# A nanobody against a YCII-related domain-containing protein

The target is a YCII-related domain-containing protein from Actinomycetes.

Target sequence: MKYLLLAYTSANTWTEEDVSAEEVQRICDFYAQFEKELTESGEWVGSEGLADPSHTRTVRKVGGAPVATDGPYVEAKETLVSFSIVDVASYDRAVEIAARVVDFTGETIEVRPVMQVDFGGDD

Starting nanobody, numbered sequentially rather than by an antibody scheme: QVQLVESGGGSVQAGGSLRLSCAASGQTSGIFIVGWFRQAPGKEREGVAALFTRSGSAYYADSVKGRFTVSLDNAKNTVYLQMNSLKPEDTALYYCAALEGHENYGPPGVTGVYWGQGTQVTVSA

The two are predicted to dock like this:
């Protein structure tokens, strides 16, 4: 079953003092091992980072027609910065995977099941 | 989504120079750090240098400071490692890696890491 992992942060925790060749190595080693394990178990689907929230546009129906405006629909304290999809046997497993990332990054992850709709079978 | 290909490795005498290239292709707009790493036989991989692709800030391991320089050619989507005053202990397989995500959010913003296959550097005494 697929689960969406939505990553949020309320503050920039990245500073120049936290960045060295050794820190970049530590980050790369974590994600390489994380992605390798999940790919080998068949649990990794993919992920994408999002642009800064200032690039957000909201499209909504106004007077019967779609209208685009700059900025997010809802102002929030935490900002969505990335999303991932995992395909796992249980919700508890999806939470366990998210917890590994939270433990390393300190970000907050919302874990939500992807609605399972089968229109075409196994094509 | 991002493919990295290293080139520019080879054999050189101590005191010589080499320039490594890390050419990126695919969906590169999300790359915010490129790192250079090296691994000698029987040793753990170590970080050599890192470049923030948008700000141009560069960071180096102490063992290579003053001898190695990273740079970016945005038009070619290529990061270079200029290696000067090479020593036999610089002999290793050199890799680049690219971090995908958003730099303003640090580790919470990292969504992927891509690795190259490596290019060999051999420095003879």
């Amino acid at each position: 079953m697929k689960y969406l992992l939505l990553a949020y942060t309320s503050a920039n925790t990245w500073t120049e003092e936290d960045v060295s060749a050794e820190e970049v190595q530590r980050i790369c080693d974590f994600y390489a091992q994380f992605e390798k394990e999940l790919t080998e178990s068949g649990e990794w689907v993919g992920s994408e980072g999002l642009a800064d929230p200032s690039h957000t546009r909201t499209v909504r129906k106004v007077g019967g027609a779609p209208v685009a405006t700059d900025g997010p629909y809802v102002e929030a304290k935490e900002t969505l910065v990335s999303f991932s999809i995992v395909d796992v046997a249980s919700y508890d497993r999806a939470v366990e995977i998210a917890a590994r990332v939270v433990d390393f990054t300190g970000e907050t992850i919302e874990v939500r099941p992807v609605m399972q709709v089968d229109f075409g079978g196994d094509d | 989504q991002v493919q990295l290909v290293e080139s520019g490795g080879g054999s050189v005498q101590a005191g010589g120079s080499l320039r490594l290239s890390c050419a990126a292709s695919g969906q590169t707009s999300g790359i915010f750090i490129v790192g250079w790493f090296r691994q000698a036989p029987g040793k753990e991989r170590e970080g050599v240098a890192a470049l923030f692709t948008r700000s141009g800030s560069a960071y180096y391991a102490d063992s290579v400071k003053g001898r190695f320089t990273v740079s970016l050619d945005n038009a070619k989507n290529t990061v270079y490692l200029q290696m000067n005053s090479l020593k036999p202990e610089d002999t290793a397989l050199y890799y680049c890696a690219a971090l995908e995500g958003h730099e303003n959010y640090g580790p919470p913003g990292v969504t992927g890491v891509y690795w190259g296959q490596g290019t060999q550097v051999t420095v003879s005494a």

All structures and binding outcomes here were computed, not measured.

## CDR3, CDR1 and the surface around target W14 and Y31

The first mutant combined G101N and V110L in CDR3, and it was a poorer predicted binder than the template (the best design so far, here the starting nanobody). Binder G101 had made no steady contact, while V110 had rested against target Y31. The mutant could not be placed reliably on the target, so it was unclear which change did the harm.

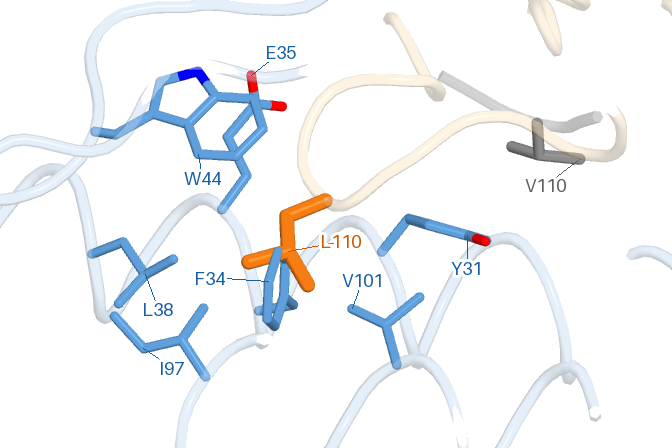
V110L overlaid on the template's pose near target Y31, F34 and E35, with the old side chain gray, the new one orange and target residues blue. Each close-up shows one of several predicted models, with close polar atoms joined by dashes; only those that persist from model to model count as bonds in the text.

With G106W and G112N, also in CDR3, the nanobody was a comparable predicted binder. Binder G106 had only grazed target N12 and W14, whereas the tryptophan lay against W14, V19 and I27. N112 brushed target E35 and S47, and binder S57 gained a hydrogen bond to target E16. However, binder I33 and P107 both lost target W14, so the new ring may merely have replaced existing packing. The template stayed.

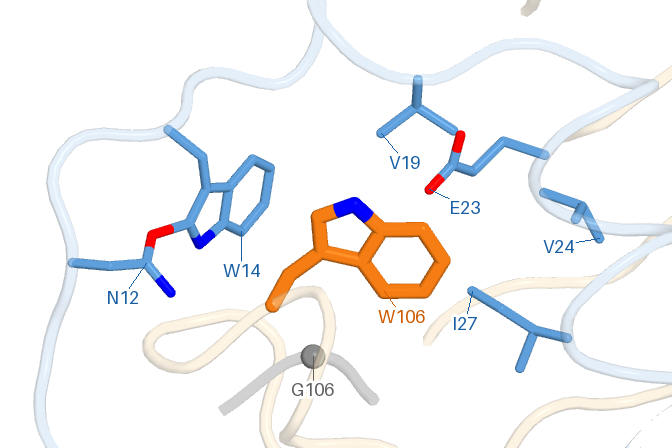
G106W among target N12, W14, V19 and I27.

Pairing I33K in CDR1 with P107G in CDR3 gave a much poorer predicted binder. Both original residues had leaned on target W14, and I33 also on V24. No dependable pose emerged, but a charge on this nonpolar patch and the loss of proline's rigidity were both plausible costs.

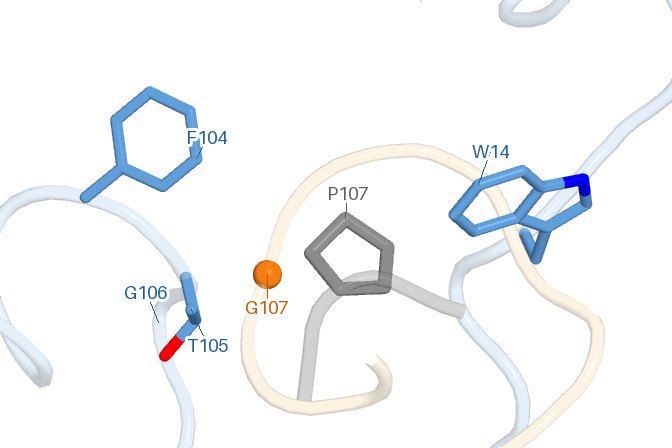
P107G overlaid on the template's pose beside target W14, F104 and T105.

T111S left the nanobody an essentially unchanged predicted binder. The CDR3 threonine had sat against target G49 and S82, and serine, which lacks its methyl group, hydrogen-bonded to the G49 backbone instead. Either small hydroxyl side chain seemed acceptable against these strands, and the template kept threonine.

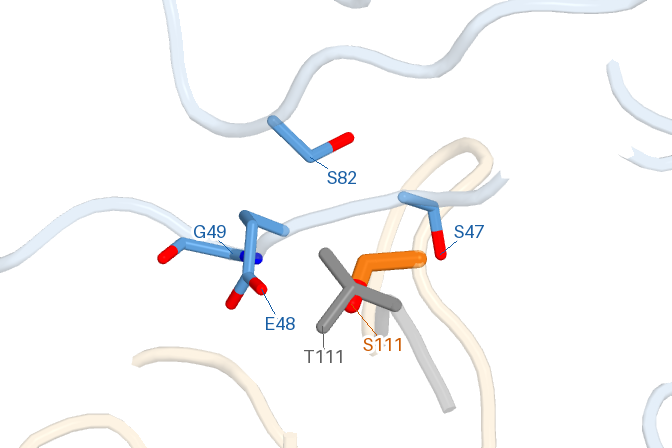
T111S beside target S47, G49 and S82.

## CDR2, CDR3 and the target's loops and helices

S57K in CDR2 together with P108G in CDR3 produced a better predicted binder. Binder S57 had lacked a steady partner, and the lysine just reached target E16 and E17, whose negative charges would complement it. Binder P108 had pressed on target T105 and E107; glycine only skimmed these, along with T9 and V81. Charge attraction or a freer backbone might have helped, though such light contacts could not settle which. This mutant became the template.

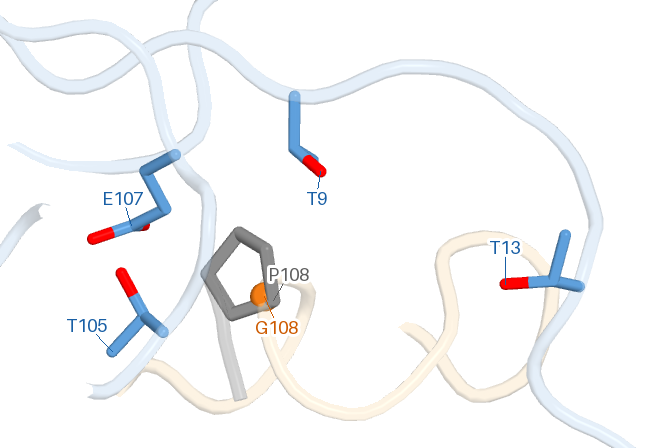
P108G near target T9, T13, T105 and E107.

A poorer predicted binder came from A97E and P107T. Binder A97, at the base of CDR3, had scarcely met target C28. Glutamate reached target A32 and hydrogen-bonded to its backbone, and framework W115 also gained contact with A32. Meanwhile, position 107 gave up target W14 for I27. The additions may not have repaid that loss or the cost of partly burying an acid.

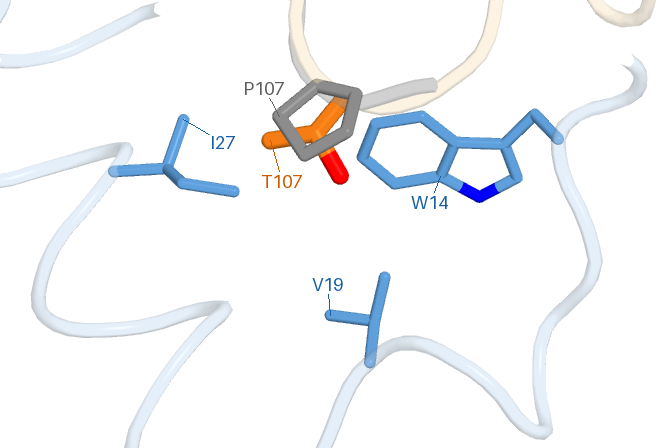
P107T near target W14, V19 and I27.

Y105N alone also made a poorer predicted binder. The CDR3 tyrosine had spread across target T9, S10, A11 and T79, whereas asparagine touched V81 and hydrogen-bonded to the L50 backbone. Binder H102 lost its own bond to that backbone, as well as its contacts with target A51 and V81. Although binder K57 gained a salt bridge to target E16, the broad aromatic ring apparently mattered more.

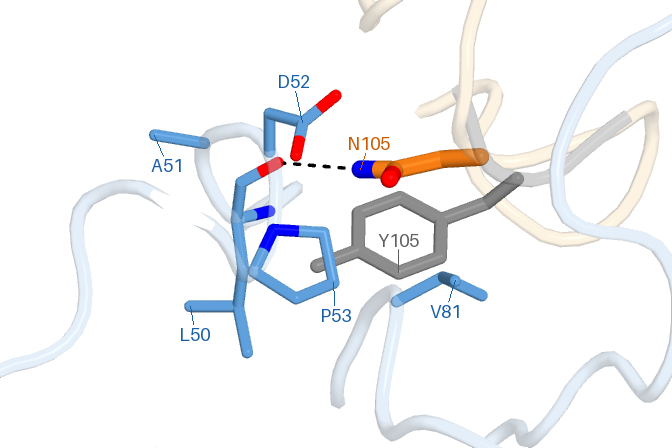
Y105N near target L50, A51, P53 and V81, with the old binder overlaid on the new pose.

The mutant carrying S55P and L99F was a far poorer predicted binder. In CDR2, S55 had hydrogen-bonded to target E16, and in CDR3, L99 had nestled against target V24, I27 and C28. The mutant's placement was too uncertain to interpret. Proline would remove the hydroxyl and phenylalanine could crowd the helix, so either might have been responsible.

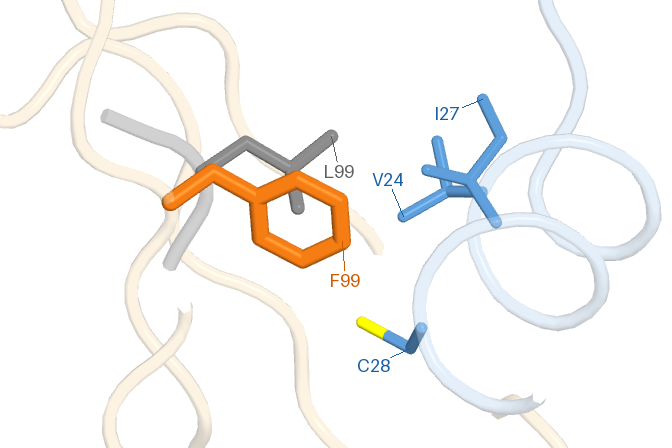
L99F beside target V24, I27 and C28.

## The nonpolar surface from target W14 to Y31

I33F and V113L yielded a poorer predicted binder. Binder I33 had contacted target W14 and V24, and binder V113 had contacted C28 and Y31. Both replacements were nonpolar but larger, and no trustworthy binding arrangement was found. Shape may have mattered here as well as hydrophobicity.

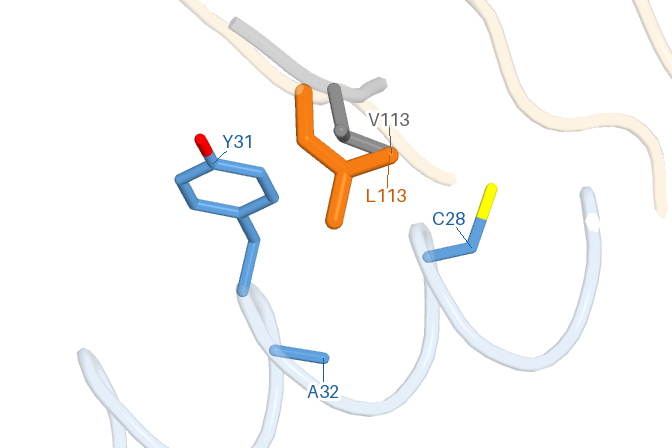
V113L beside target C28, Y31 and A32.

When I33F was paired with P107Y, the result was again a poorer predicted binder. Binder F33 kept target V24 but lost W14. Binder Y107 kept W14, met E23 and I27, and hydrogen-bonded to E23. These extra contacts did not rescue the pair, perhaps because the rings fitted less well than the compact residues they replaced.

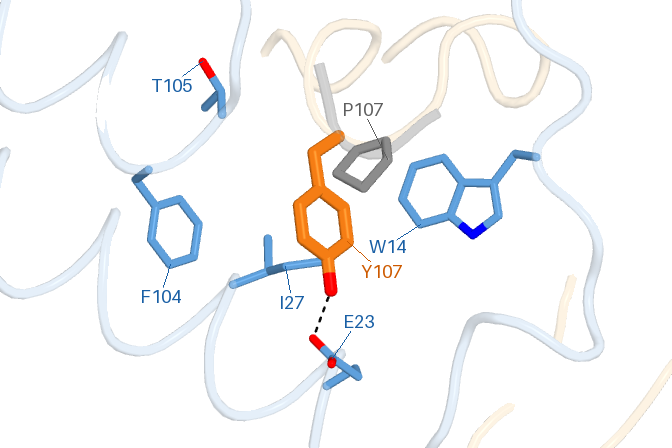
P107Y among target W14, E23 and I27.

## The target's N-terminal segment and the loop at T105

On its own, G108N gave a poorer predicted binder. Glycine's glancing contacts with target T9, V81, T105 and E107 gave way to a hydrogen bond to the T105 backbone. Binder H102 and G106 gained bonds to the backbone of target V81 and N12, respectively, although H102 lost contact with D52. The added bonds did not explain the outcome; the loop may have needed glycine's small size or backbone freedom.

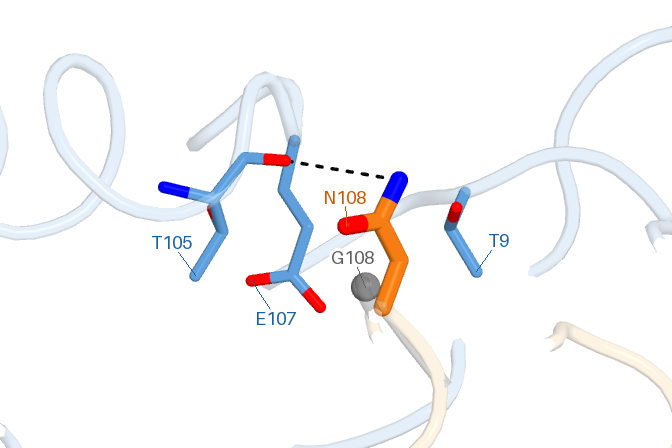
G108N near target T9, T105 and E107.

Y59V in CDR2 and E103M in CDR3 made the nanobody a better predicted binder. Binder Y59 had hydrogen-bonded to the target E16 backbone and lain on E17 and V19, while valine settled against S20 and A21. Binder E103 had hardly reached target W14, but methionine fitted along W14, T15 and E16. Elsewhere, binder I33 lost target W14, and binder H102 and T111 lost V81.

Replacing an acid with a flexible nonpolar chain made chemical sense beside a tryptophan and an acidic stretch. Neither change was tested alone, however, and both went into the new template.

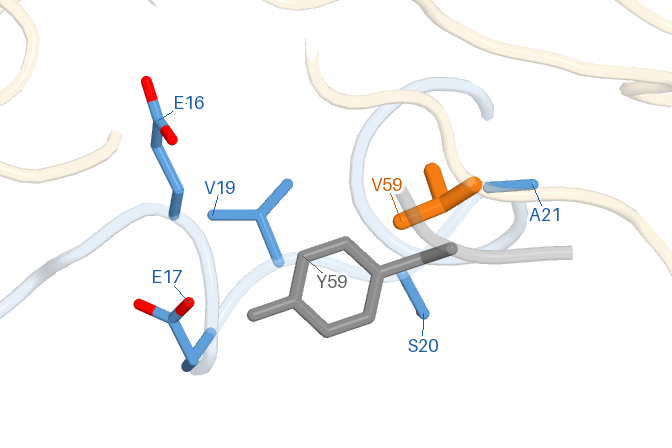
Y59V beside target E16, E17, V19, S20 and A21.

S55Y with V113W was a much poorer predicted binder. Binder S55 had supplied a hydrogen bond to target E16, and V113 had fitted against C28 and Y31. The mutant had no credible pose, possibly because one or both large rings lacked room.

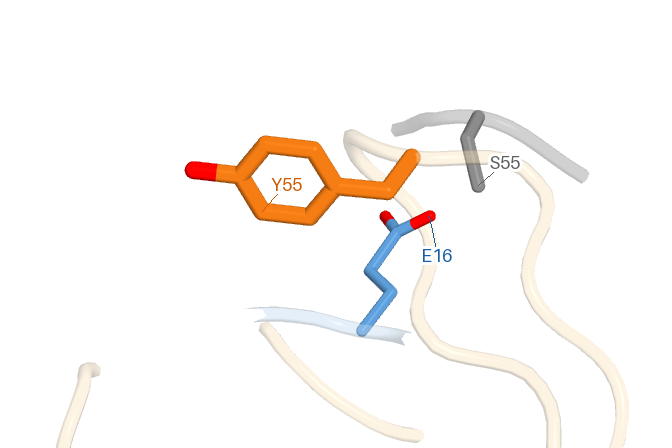
S55Y overlaid on the template's pose beside target E16.

Combining F52R and G108F likewise gave a far poorer predicted binder. In CDR2, F52 had covered target E16 and V19, whereas arginine kept only E16 and formed no salt bridge. Binder F108 leaned on target T105, which glycine had merely brushed. Binder M103 lost target T15, and binder N104 lost its backbone hydrogen bond to target N12, suggesting that CDR3 had been nudged out of place.

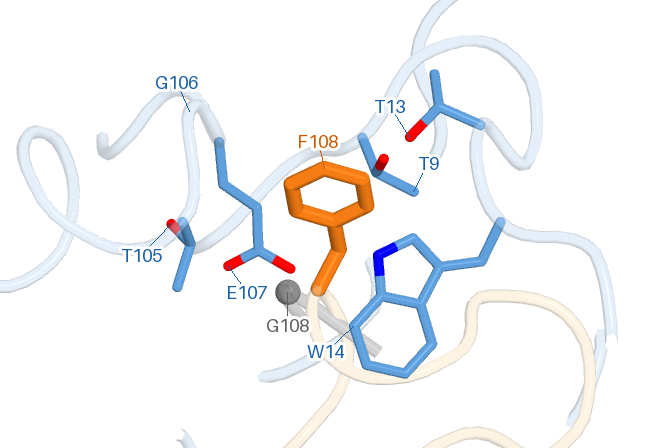
G108F near target T9, W14, T105 and E107.

## CDR3 across the target's loops and strands

A markedly poorer predicted binder resulted from G106H and V113F. Histidine made firmer contact with target W14 than glycine had, and phenylalanine added A32 to valine's C28 and Y31. The rest of CDR3 shifted: L99 traded target V24 for I27, T111 gained S82, and H102 lost A51 and exchanged its hydrogen bond to the L50 backbone for one to D52. Position 106 had accepted tryptophan in an earlier pair, which cast suspicion on bulk at 113 without proving it responsible.

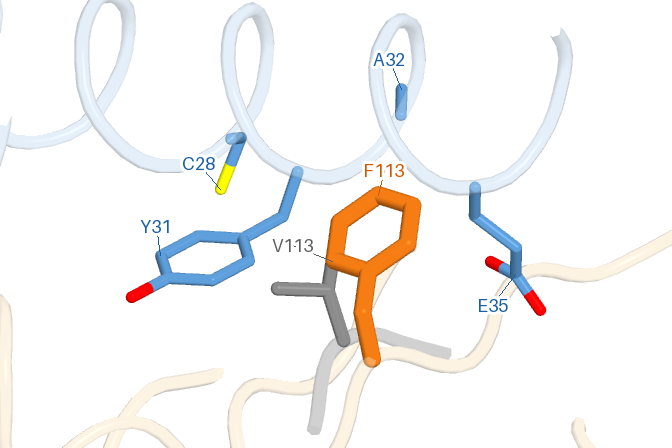
V113F beside target C28, Y31, A32 and E35.

F52Y plus P107A was a poorer predicted binder. Tyrosine preserved the contacts with target E16 and V19 and hydrogen-bonded to both backbones. Alanine kept target I27 and T105 but lost proline's contact with W14 and its backbone hydrogen bond to Y31. Binder M103 also lost target T15. Every mutant lacking P107 had fared worse, hinting that its ring mattered, though each carried a second change.

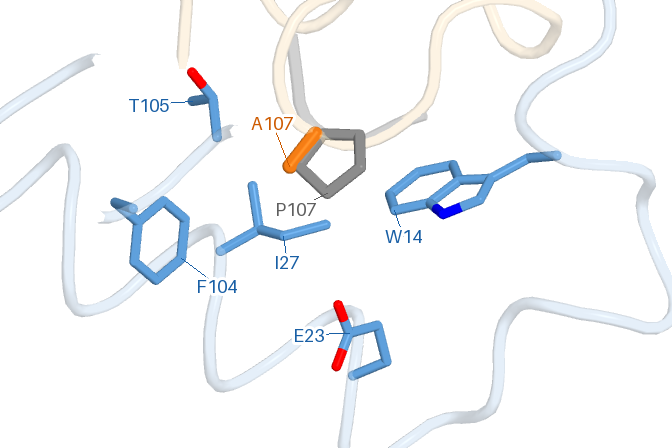
P107A near target W14, I27 and T105.

With Y105H and G106I, the nanobody was also a poorer predicted binder. Histidine retained target T9 and V81 and bonded to the S10 backbone, but lacked tyrosine's contacts with A11 and P53 and its backbone bond to N12. Isoleucine added packing on target W14 and V19. Binder H102 swapped contact with target D52 for L50, M103 lost T15, and N104 lost its bond to N12. As with asparagine, a smaller residue at 105 seemed to anchor the loop less well.

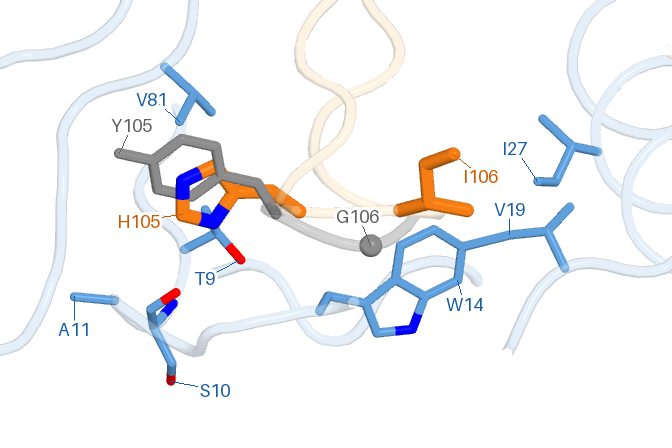
Y105H and G106I among target T9, S10, A11, W14, V19 and V81.

The single change G112R gave a better predicted binder. Binder G112 had made no steady contact, whereas arginine hydrogen-bonded to the backbone of target S47. Asparagine had only brushed that residue, so arginine's longer reach may have been what counted. Its positive charge might also have suited the neighboring target E48, although no salt bridge appeared. The change was kept.

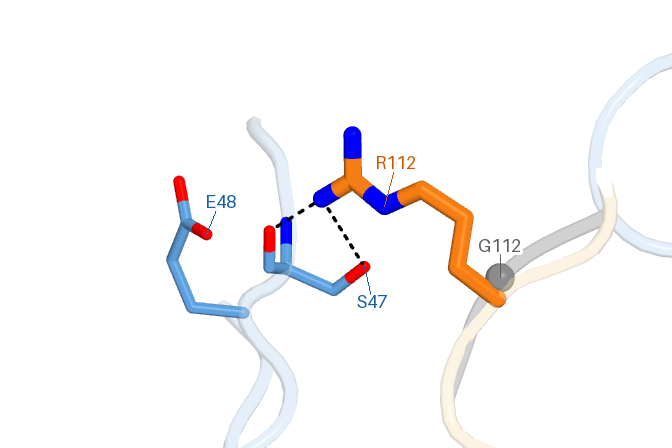
G112R beside target S47 and E48.

## The interface as a whole

The best design carried S57K, Y59V, E103M, P108G and G112R. It was a far better predicted binder than the starting nanobody, though its modelled interface was only moderately certain.

Final sequence: QVQLVESGGGSVQAGGSLRLSCAASGQTSGIFIVGWFRQAPGKEREGVAALFTRSGKAVYADSVKGRFTVSLDNAKNTVYLQMNSLKPEDTALYYCAALEGHMNYGPGGVTRVYWGQGTQVTVSA

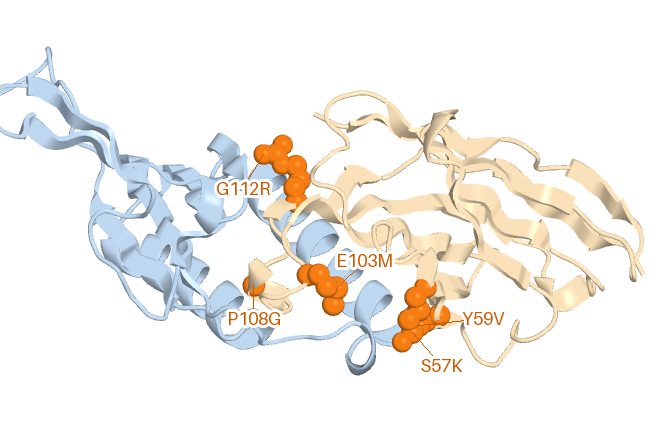
The final complex, with the target pale blue, the binder pale orange and the side chains that differ from the start shown as orange spheres.

The predictions favored close nonpolar packing on the target helix bearing V24, C28 and Y31, supplied by binder I33, L99, V110 and V113 alongside framework F37 and W115. Framework R45 added a salt bridge to target D29, but these framework residues were never varied. Around target W14 and V19, the favored design had binder F52, M103 and P107, with compact V59 nearby. Near target T9, the predictions preferred a broad aromatic ring at binder 105, and glycine at 108.

Among polar contacts, they favored keeping binder S55 against target E16 and H102 against the L50 backbone. Serine or threonine served at binder 111, and arginine at 112 reached the target S47 backbone. Lysine at binder 57 suited the acidic surroundings, though its benefit was never isolated.

The predictions argued against shrinking binder Y105 or adding a side chain at 108. On the weaker evidence of paired changes, they also disfavored enlarging positions 33, 99, 110 or 113 and replacing F52, S55 or P107. New hydrogen bonds seldom sufficed when existing packing was lost.